Interviewer: A cysteine sits near the start of a helix in this site on the target, a MIP18 family-like domain-containing protein from Mesangiospermae.

The target sequence is: MELINANPVIHEKRERRTRQAPENIDENAPEAIDQLEIFDHIRDIKDPEHPYSLEDLNVVNEDSVEINDELSHVRVTFTPTVEHCSMATIIGLCLRVKLMRSLPPRYKVDIRLTPGSHATEAAVNKQLSDKERVAAALENSNLLDIVEECLSPTLG

The starting minibinder is: NPPTLEEMIRHYERLLRAAISLFEEFLETFEGSSDRETRREFAEALAQIRRYIEEYIEILKRLQ

This is the structural model for those sequences.
């Protein structure tokens, strides 16, 4: 049973998309939020255990993001590097906090483990779905400091 | 400069404290649940994290 991934596999990053201007311009319409924009918000989040981004470790990739902009709903599934990853919930919290800060307030953010990717999947997913308890937990400076450190590379 | 062994140990201790704080906040919620299996799974997850990180820190301390 592997509990810590001492030698993670590092995946090649994809180049960031250059956003093109819309050809049919409606100056009063808001621009739609798409899958790649969501991925750009989260790809540089640092793993709490390793000095690599979530994209580097293939914890998230472009296919991790499901978005319905009309309903203002986004789901991100993430895959820890090992089945018994001890930091899975903290990774999920980083994803949730980043997206809640980056997206319009109307957005509903749903963070889940990739099905079958973690030994205590149900417990982790239940933690991540309980937004009142997530908010209370983030009042603890020990947890908040870790989350903020993981998010620091994304401030750009 | 790469982190020293002592810096790595302190980082993992911070991670352990953060993980424990997180699960303790949620454990109270799950103890109020009628679903006994969900409560047990959650407590097991917390116990696994505590044991794993504590063992990893002890290994690092032996290397210093």
């Amino acid at each position: 049973m592997e509990l810590i991934n001492a030698n993670p596999v590092i995946h090649e990053k994809r180049e960031r998309r250059t956003r093109q201007a819309p050809e049919n311009i409606d100056e009063n319409a808001p621009e739609a939020i798409d899958q790649l924009e969501i991925f750009d918000h989260i790809r540089d989040i640092k793993d709490p255990e390793h000095p690599y981004s979530l994209e580097d470790l293939n914890v998230v990739n472009e296919d991790s993001v499901e978005i319905n902009d009309e309903l203002s709903h986004v789901r991100v599934t993430f895959t820890p590097t090992v089945e018994h990853c001890s930091m899975a919930t903290i990774i999920g919290l980083c994803l949730r906090v980043k997206l809640m800060r980056s997206l319009p307030p109307r957005y509903k953010v749903d963070i889940r483990l990739t099905p079958g990717s973690h030994a205590t999947e149900a417990a982790v997913n239940k933690q991540l779905s309980d937004k009142e308890r997530v908010a209370a937990a983030l009042e603890n400076s020990n947890l908040l400091d870790i989350v903020e450190e993981c998010l620091s590379p994304t401030l750009g | 400069n790469p982190p020293t062994l002592e810096e790595m140990i302190r980082h993992y201790e911070r991670l352990l404290r953060a993980a424990i704080s997180l699960f303790e906040e949620f454990l109270e919620t799950f103890e109020g649940s009628s679903d006994r299996e969900t409560r047990r799974e959650f407590a097991e997850a917390l116990a696994q994290i505590r044991r794993y990180i504590e063992e990893y820190i002890e290994i690092l301390k032996r290397l210093q």

How do they meet?

Designer: Every structure and effect here is predicted, and nothing rests on measurement. The binder's first helix makes most of the contact. Its L15, A18, L22 and F26 supply nonpolar surface, while its R14 and E25 form salt bridges with target E149 and R133.

Interviewer: Does E24G strengthen binding to the target?

Designer: Yes, it strengthens predicted binding and gives us a new running best. Neither glutamate nor glycine at this first-helix position keeps a contact with the target, and binder E41 leaves target A123. The contacts don't explain the gain.

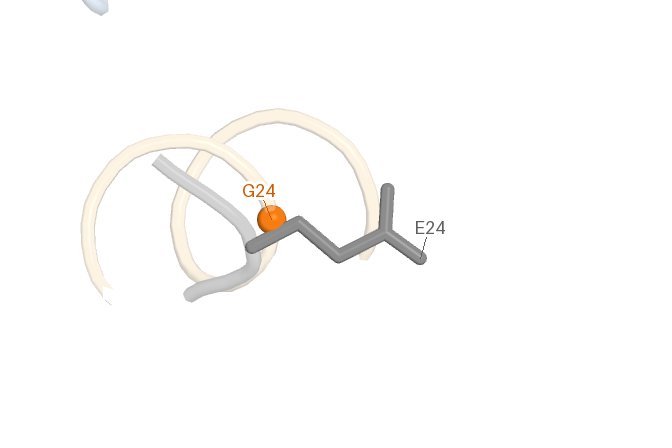
E24G in close-up, with the old side chain gray and the new residue orange; target residues, blue in other close-ups, are too distant to draw. Throughout, dashed lines are the polar contacts of just the one model drawn; a bond that most other predictions lack is treated as absent in the text.

Interviewer: Do L15W and A18I together make it a weaker binder?

Designer: Yes, a far weaker one in the prediction. Binder L15 lies against target P48, E49, M87 and I146, and binder A18 against target L143 and I146. With both enlarged, no reliable placement emerges. Crowding is plausible, but either mutation could be responsible.

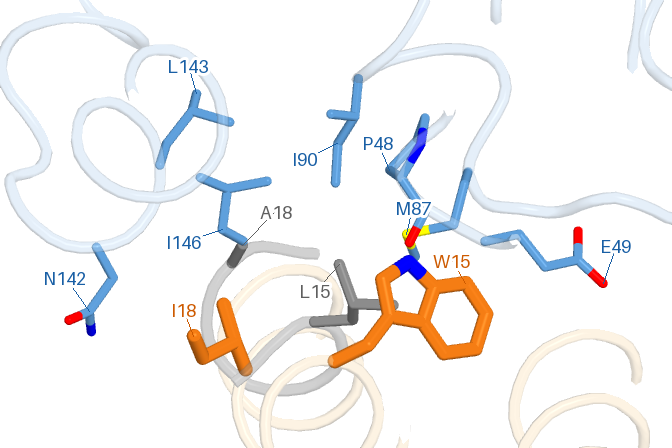
L15W and A18I with target P48, E49, M87, L143 and I146.

Interviewer: Pick the word for R14T with T38W: stronger or weaker?

Designer: Weaker, by a wide predicted margin. Threonine cannot reproduce binder R14's salt bridge to target E149, and tryptophan adds bulk on the second helix where T38 only grazes target K126. The variant's docking is too uncertain to show new contacts, and the two effects can't be separated.

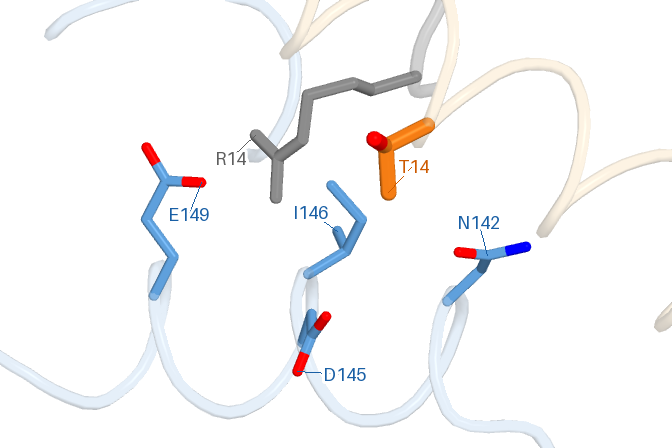
R14T with target N142, D145, I146 and E149.

Interviewer: Suppose someone swaps in F26M and I59W. Is that an upgrade?

Designer: No, a large predicted downgrade. Binder F26 rests against target Q127, D130 and R133, whereas methionine keeps only Q127. On the second helix, tryptophan loses I59's contact with target M1. The binder shifts, and its E25 parts from target R133. Losing the ring may unseat it, though this round doesn't isolate that.

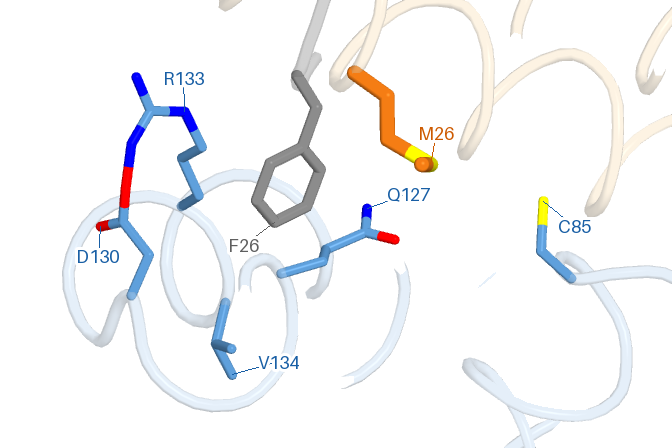
F26M with target C85, Q127, D130, R133 and V134.

Interviewer: Is binding preserved, improved or reduced following R14F?

Designer: Reduced, as modelled. The phenylalanine touches target P48, I146 and E149 but cannot form arginine's salt bridge. The binder moves, and its L15 loses target P48 and I146. I infer that nonpolar contact is a poor substitute for positive charge beside this acidic patch.

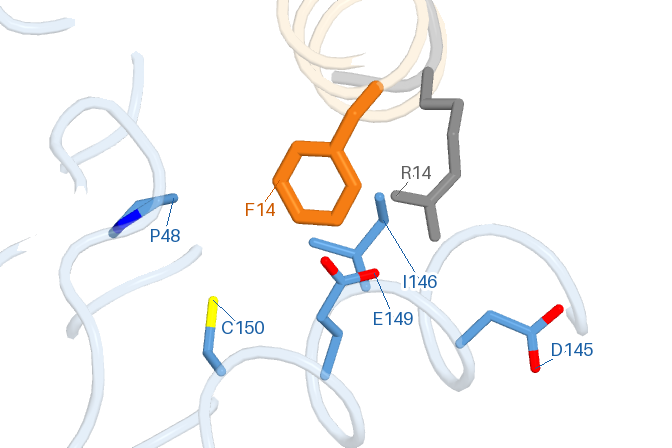
R14F with target P48, D145, I146 and E149.

Interviewer: Should G32E be considered a downgrade from the running best?

Designer: No, a large predicted upgrade, and it is carried forward with E24G. Glycine, late in the first helix, has no lasting partner, while glutamate forms a salt bridge with target R133. The binder resettles: its H11 switches a hydrogen bond from the backbone of target P48 to that of E49, and its S21 meets target L143. The new charge pair probably anchors this end of the helix.

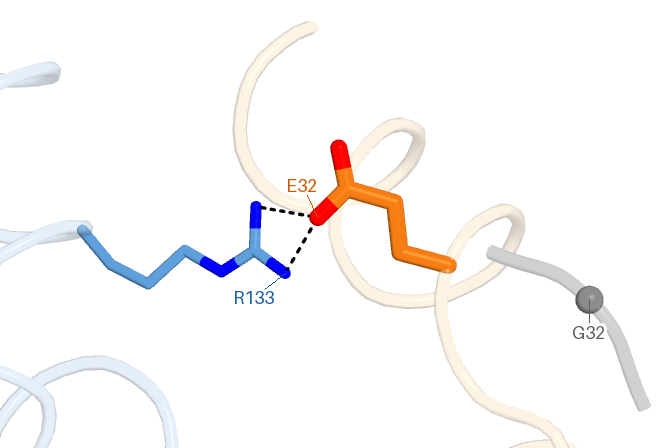
G32E with target R133.

Interviewer: Does E25Q strengthen binding?

Designer: No, predicted binding stays about the same, so the running best stands. Binder E25 now has a backbone hydrogen bond with target Q127. Glutamine bonds to the backbone of target A136, and both touch target A137. Binder E28 also pairs with target R133, so neighbouring acids may make this charge dispensable.

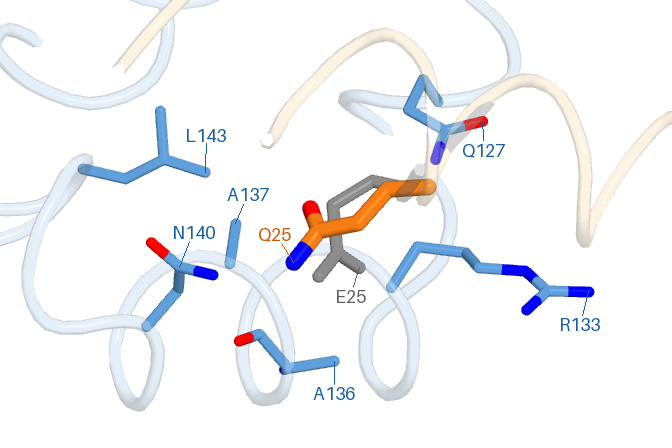
E25Q with target Q127, R133, A136 and A137.

Interviewer: Can you tell me if E55M makes this a weaker binder?

Designer: Not weaker, just equivalent in the prediction, and it isn't kept. This second-helix position trades target L3 for I4, and binder Q48 gains a hydrogen bond to target T120, with no evident net benefit.

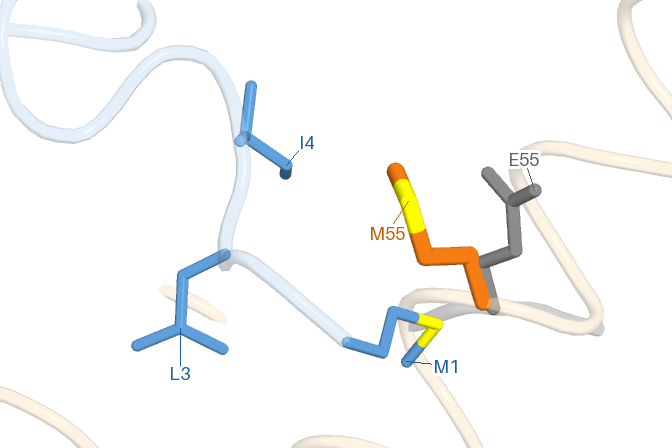
E55M with target M1, L3 and I4.

Interviewer: Which word fits F26S: stronger or weaker?

Designer: Weaker, and the predicted loss is large. In the running best, binder F26 nestles among target T89, A123, V124 and Q127. With serine, the binder has no dependable bound position. This mutation comes alone, so it suggests that the site needs a large hydrophobic side chain, and the round containing methionine is consistent with a preference for the ring.

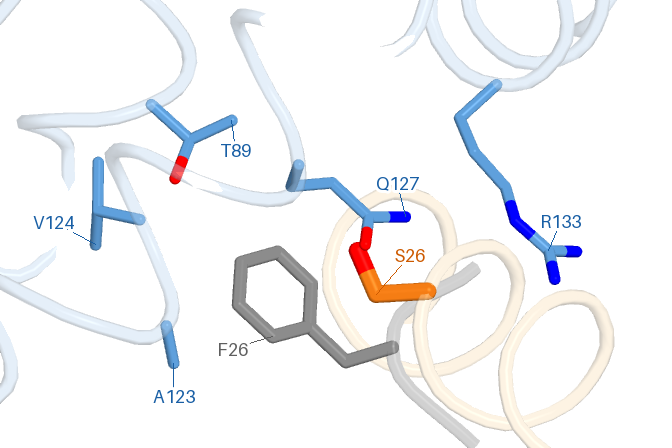
F26S with target T89, A123, V124 and Q127.

Interviewer: Suppose L22M and Y52E go in together. Would that be an upgrade?

Designer: Yes, a predicted upgrade, and both join the running best. Binder M22 keeps leucine's contacts with target T89 and L143 and exchanges I90 for S86. On the second helix, Y52 hydrogen-bonds to the backbone of target H84, whereas glutamate bonds to the backbones of target C85 and S86 and to the S86 side chain. A carboxylate suits the free backbone NH groups at the start of a helix, which may explain the gain, but neither mutation can take sole credit.

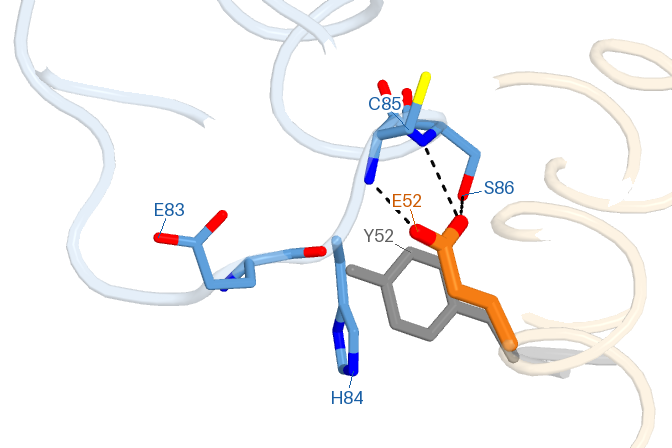
Y52E with target E83, H84, C85 and S86.

Interviewer: After R14V and M22R, is binding preserved, improved or reduced?

Designer: Sharply reduced, by prediction. Binder R14 now pairs with target D145, which valine cannot do. Arginine at binder position 22 brings a charge to where methionine fits against target S86, T89 and L143. Either could be costly, and the variant yields no trustworthy arrangement to inspect.

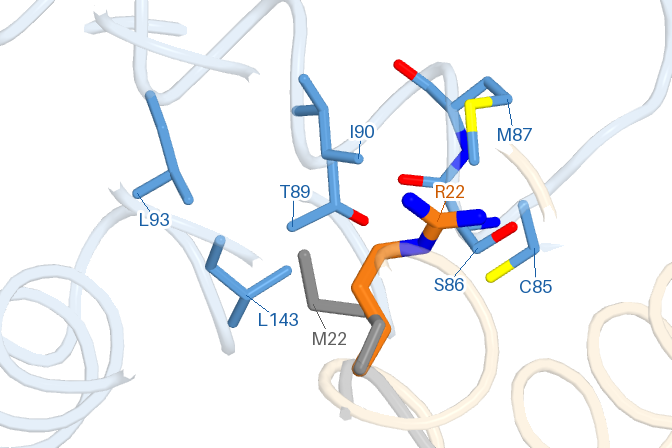
M22R with target S86, T89, I90, L93 and L143.

Interviewer: Does Y12F with F42M count as a downgrade from the running best?

Designer: No, essentially a lateral move in predicted binding, and neither is kept. Binder F12 reaches target I4, where tyrosine has no stable contact. On the second helix, M42 retains target A123 but gives up the ring's contacts with K126 and Q127. The effects may be small or may cancel.

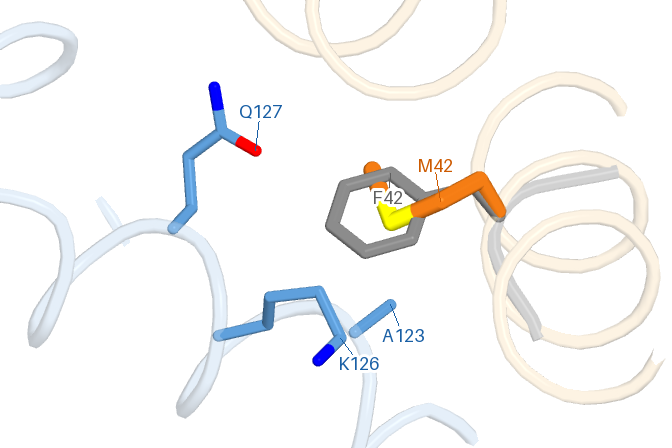
F42M with target A123, K126 and Q127.

Interviewer: Do Y12V and Q48G strengthen binding?

Designer: No, computed binding stays about level, and the running best is unchanged. Neither tyrosine nor valine at binder position 12 holds on to the target. Glycine removes binder Q48's hydrogen bond to the backbone of target E83, so that bond appears dispensable.

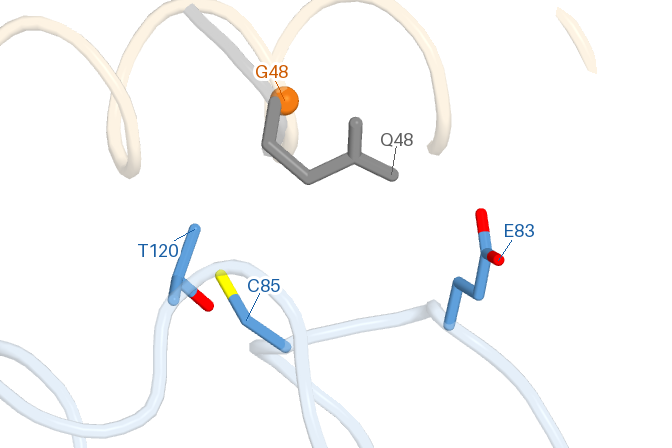
Q48G with target E83, C85 and T120.

Interviewer: I wonder whether I49S makes this a weaker binder.

Designer: Not weaker, just equivalent as modelled, so I49 stays. That second-helix isoleucine leans on target C85 and S86, while serine only brushes C85. Binder F26 loses target T89, A123 and V124 but gains S86, and binder Q48 gains target C85 and T120. The rearrangement may compensate.

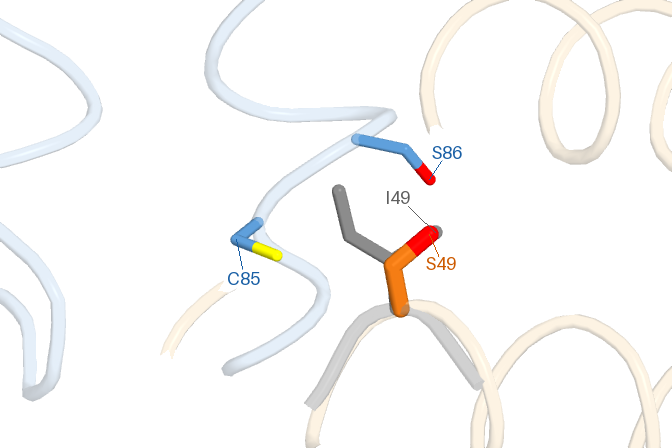
I49S with target C85 and S86.

Interviewer: Stronger or weaker with R17N?

Designer: Neither; predicted binding is about equal, and R17 remains. Both side chains reach target N142 from the first helix, which suggests that this contact needs neither arginine's length nor its charge.

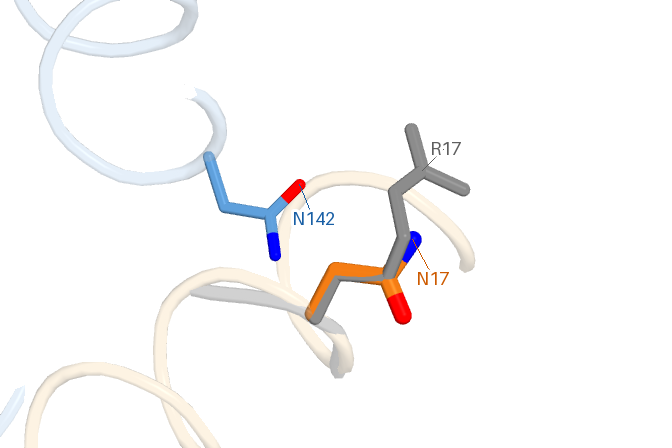
R17N with target N142.

Interviewer: Would swapping in E55Q be an upgrade?

Designer: No, the prediction is more of a wash, and it isn't adopted. Binder E55 now hydrogen-bonds to target H84, and glutamine does likewise. Since methionine is also tolerated in an earlier round, charge seems unimportant here.

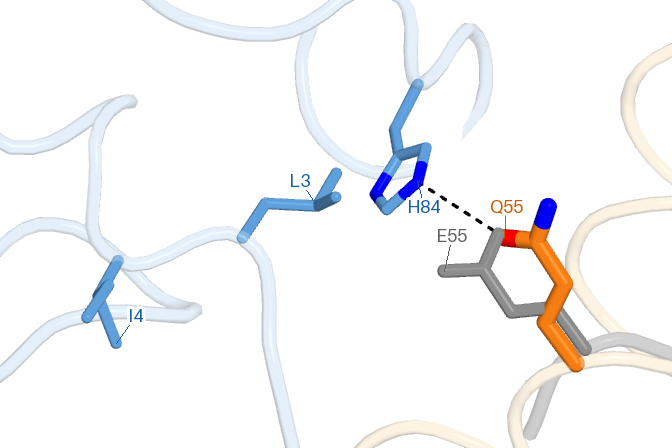
E55Q with target L3, I4 and H84.

Interviewer: Is binding preserved, improved or reduced following T38L?

Designer: Preserved, by prediction, with no change of running best. Binder T38's hydrogen bond to target K126 gives way to nonpolar contact, and binder E41 loses its salt bridge to the same lysine. Lysine has a hydrocarbon stem as well as a charged tip, which may let it accept either partner.

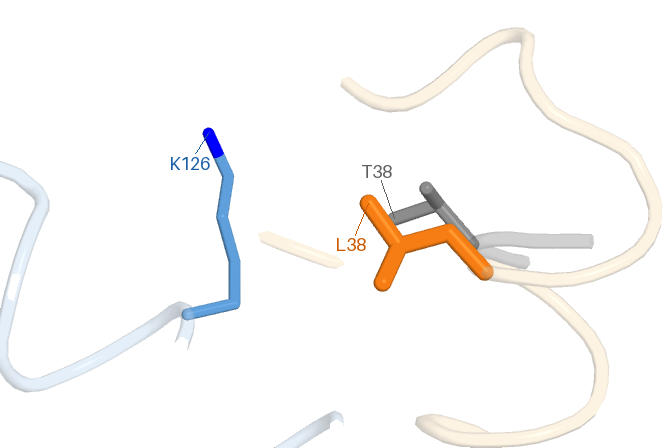
T38L with target K126.

Interviewer: Should we consider F42H a downgrade?

Designer: No, it is predicted to be a sideways step, and F42 stays. Histidine still lies against target A123 and K126 and turns the contact with target Q127 into a hydrogen bond. A polar ring apparently serves about as well here.

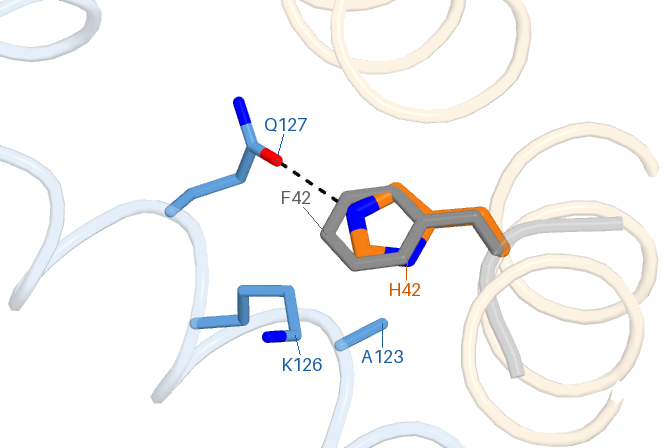
F42H with target A123, K126 and Q127.

Interviewer: Do A45S and L63N strengthen binding?

Designer: No, predicted binding gets much weaker. Both are on the second helix. Binder A45 touches target T120 and serine doesn't, while binder position 63 has no persistent target contact either way. The binder shifts, and its M22 loses target S86. Both new residues favor helices less and might loosen the fold, but the cause isn't isolated.

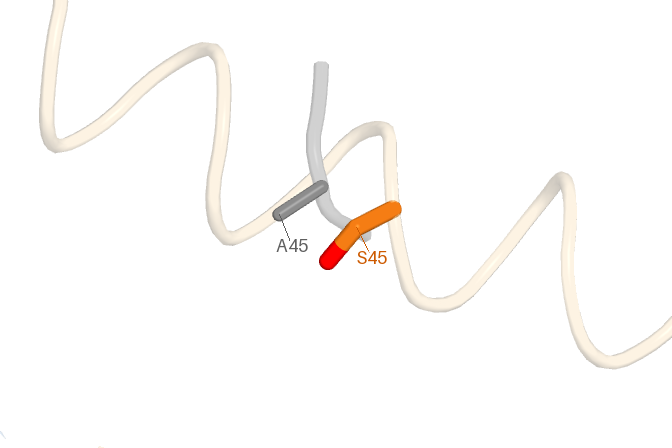
A45S, with no target residue near enough to draw.

Interviewer: Which design is best overall?

Designer: The one carrying L22M, E24G, G32E and Y52E, with a confidently modelled interface and far better predicted binding than the start.

Its sequence is: NPPTLEEMIRHYERLLRAAISMFGEFLETFEESSDRETRREFAEALAQIRREIEEYIEILKRLQ

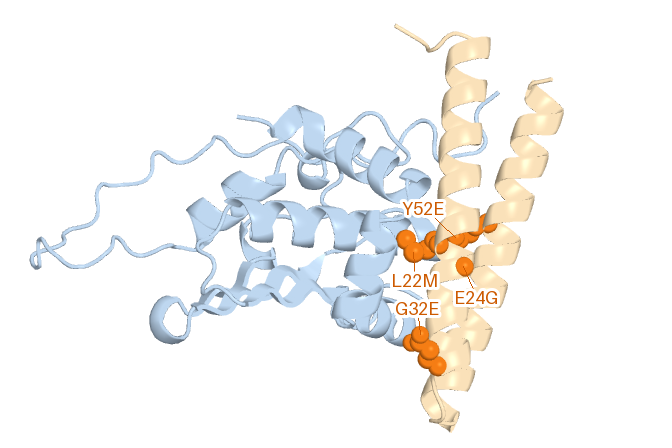
The whole final complex, with the target pale blue, the binder pale orange and side chains that differ from the start as orange spheres.

Interviewer: What does this target want from a binder?

Designer: The predictions favor a first helix with a hydrophobic middle and complementary charges on either side. That means an aromatic ring at binder position 26, nonpolar L15, A18 and M22, arginine at 14 facing target D145 and E149, and glutamate at binder position 32 facing target R133. On the second helix they favor E52, at least alongside M22, bonding to the target backbone at C85 and S86. Glycine at binder position 24 also helps, for no visible reason.

Binder positions 12, 17, 25, 38, 42, 48, 49 and 55 tolerate the substitutions tried, so a contact alone doesn't make a residue essential. The predictions argue against shrinking F26 or removing R14's charge. Less certainly, because the evidence comes from paired mutations, they disfavor extra bulk at binder positions 15 and 18, a positive charge at 22, and polar replacements for A45 and L63.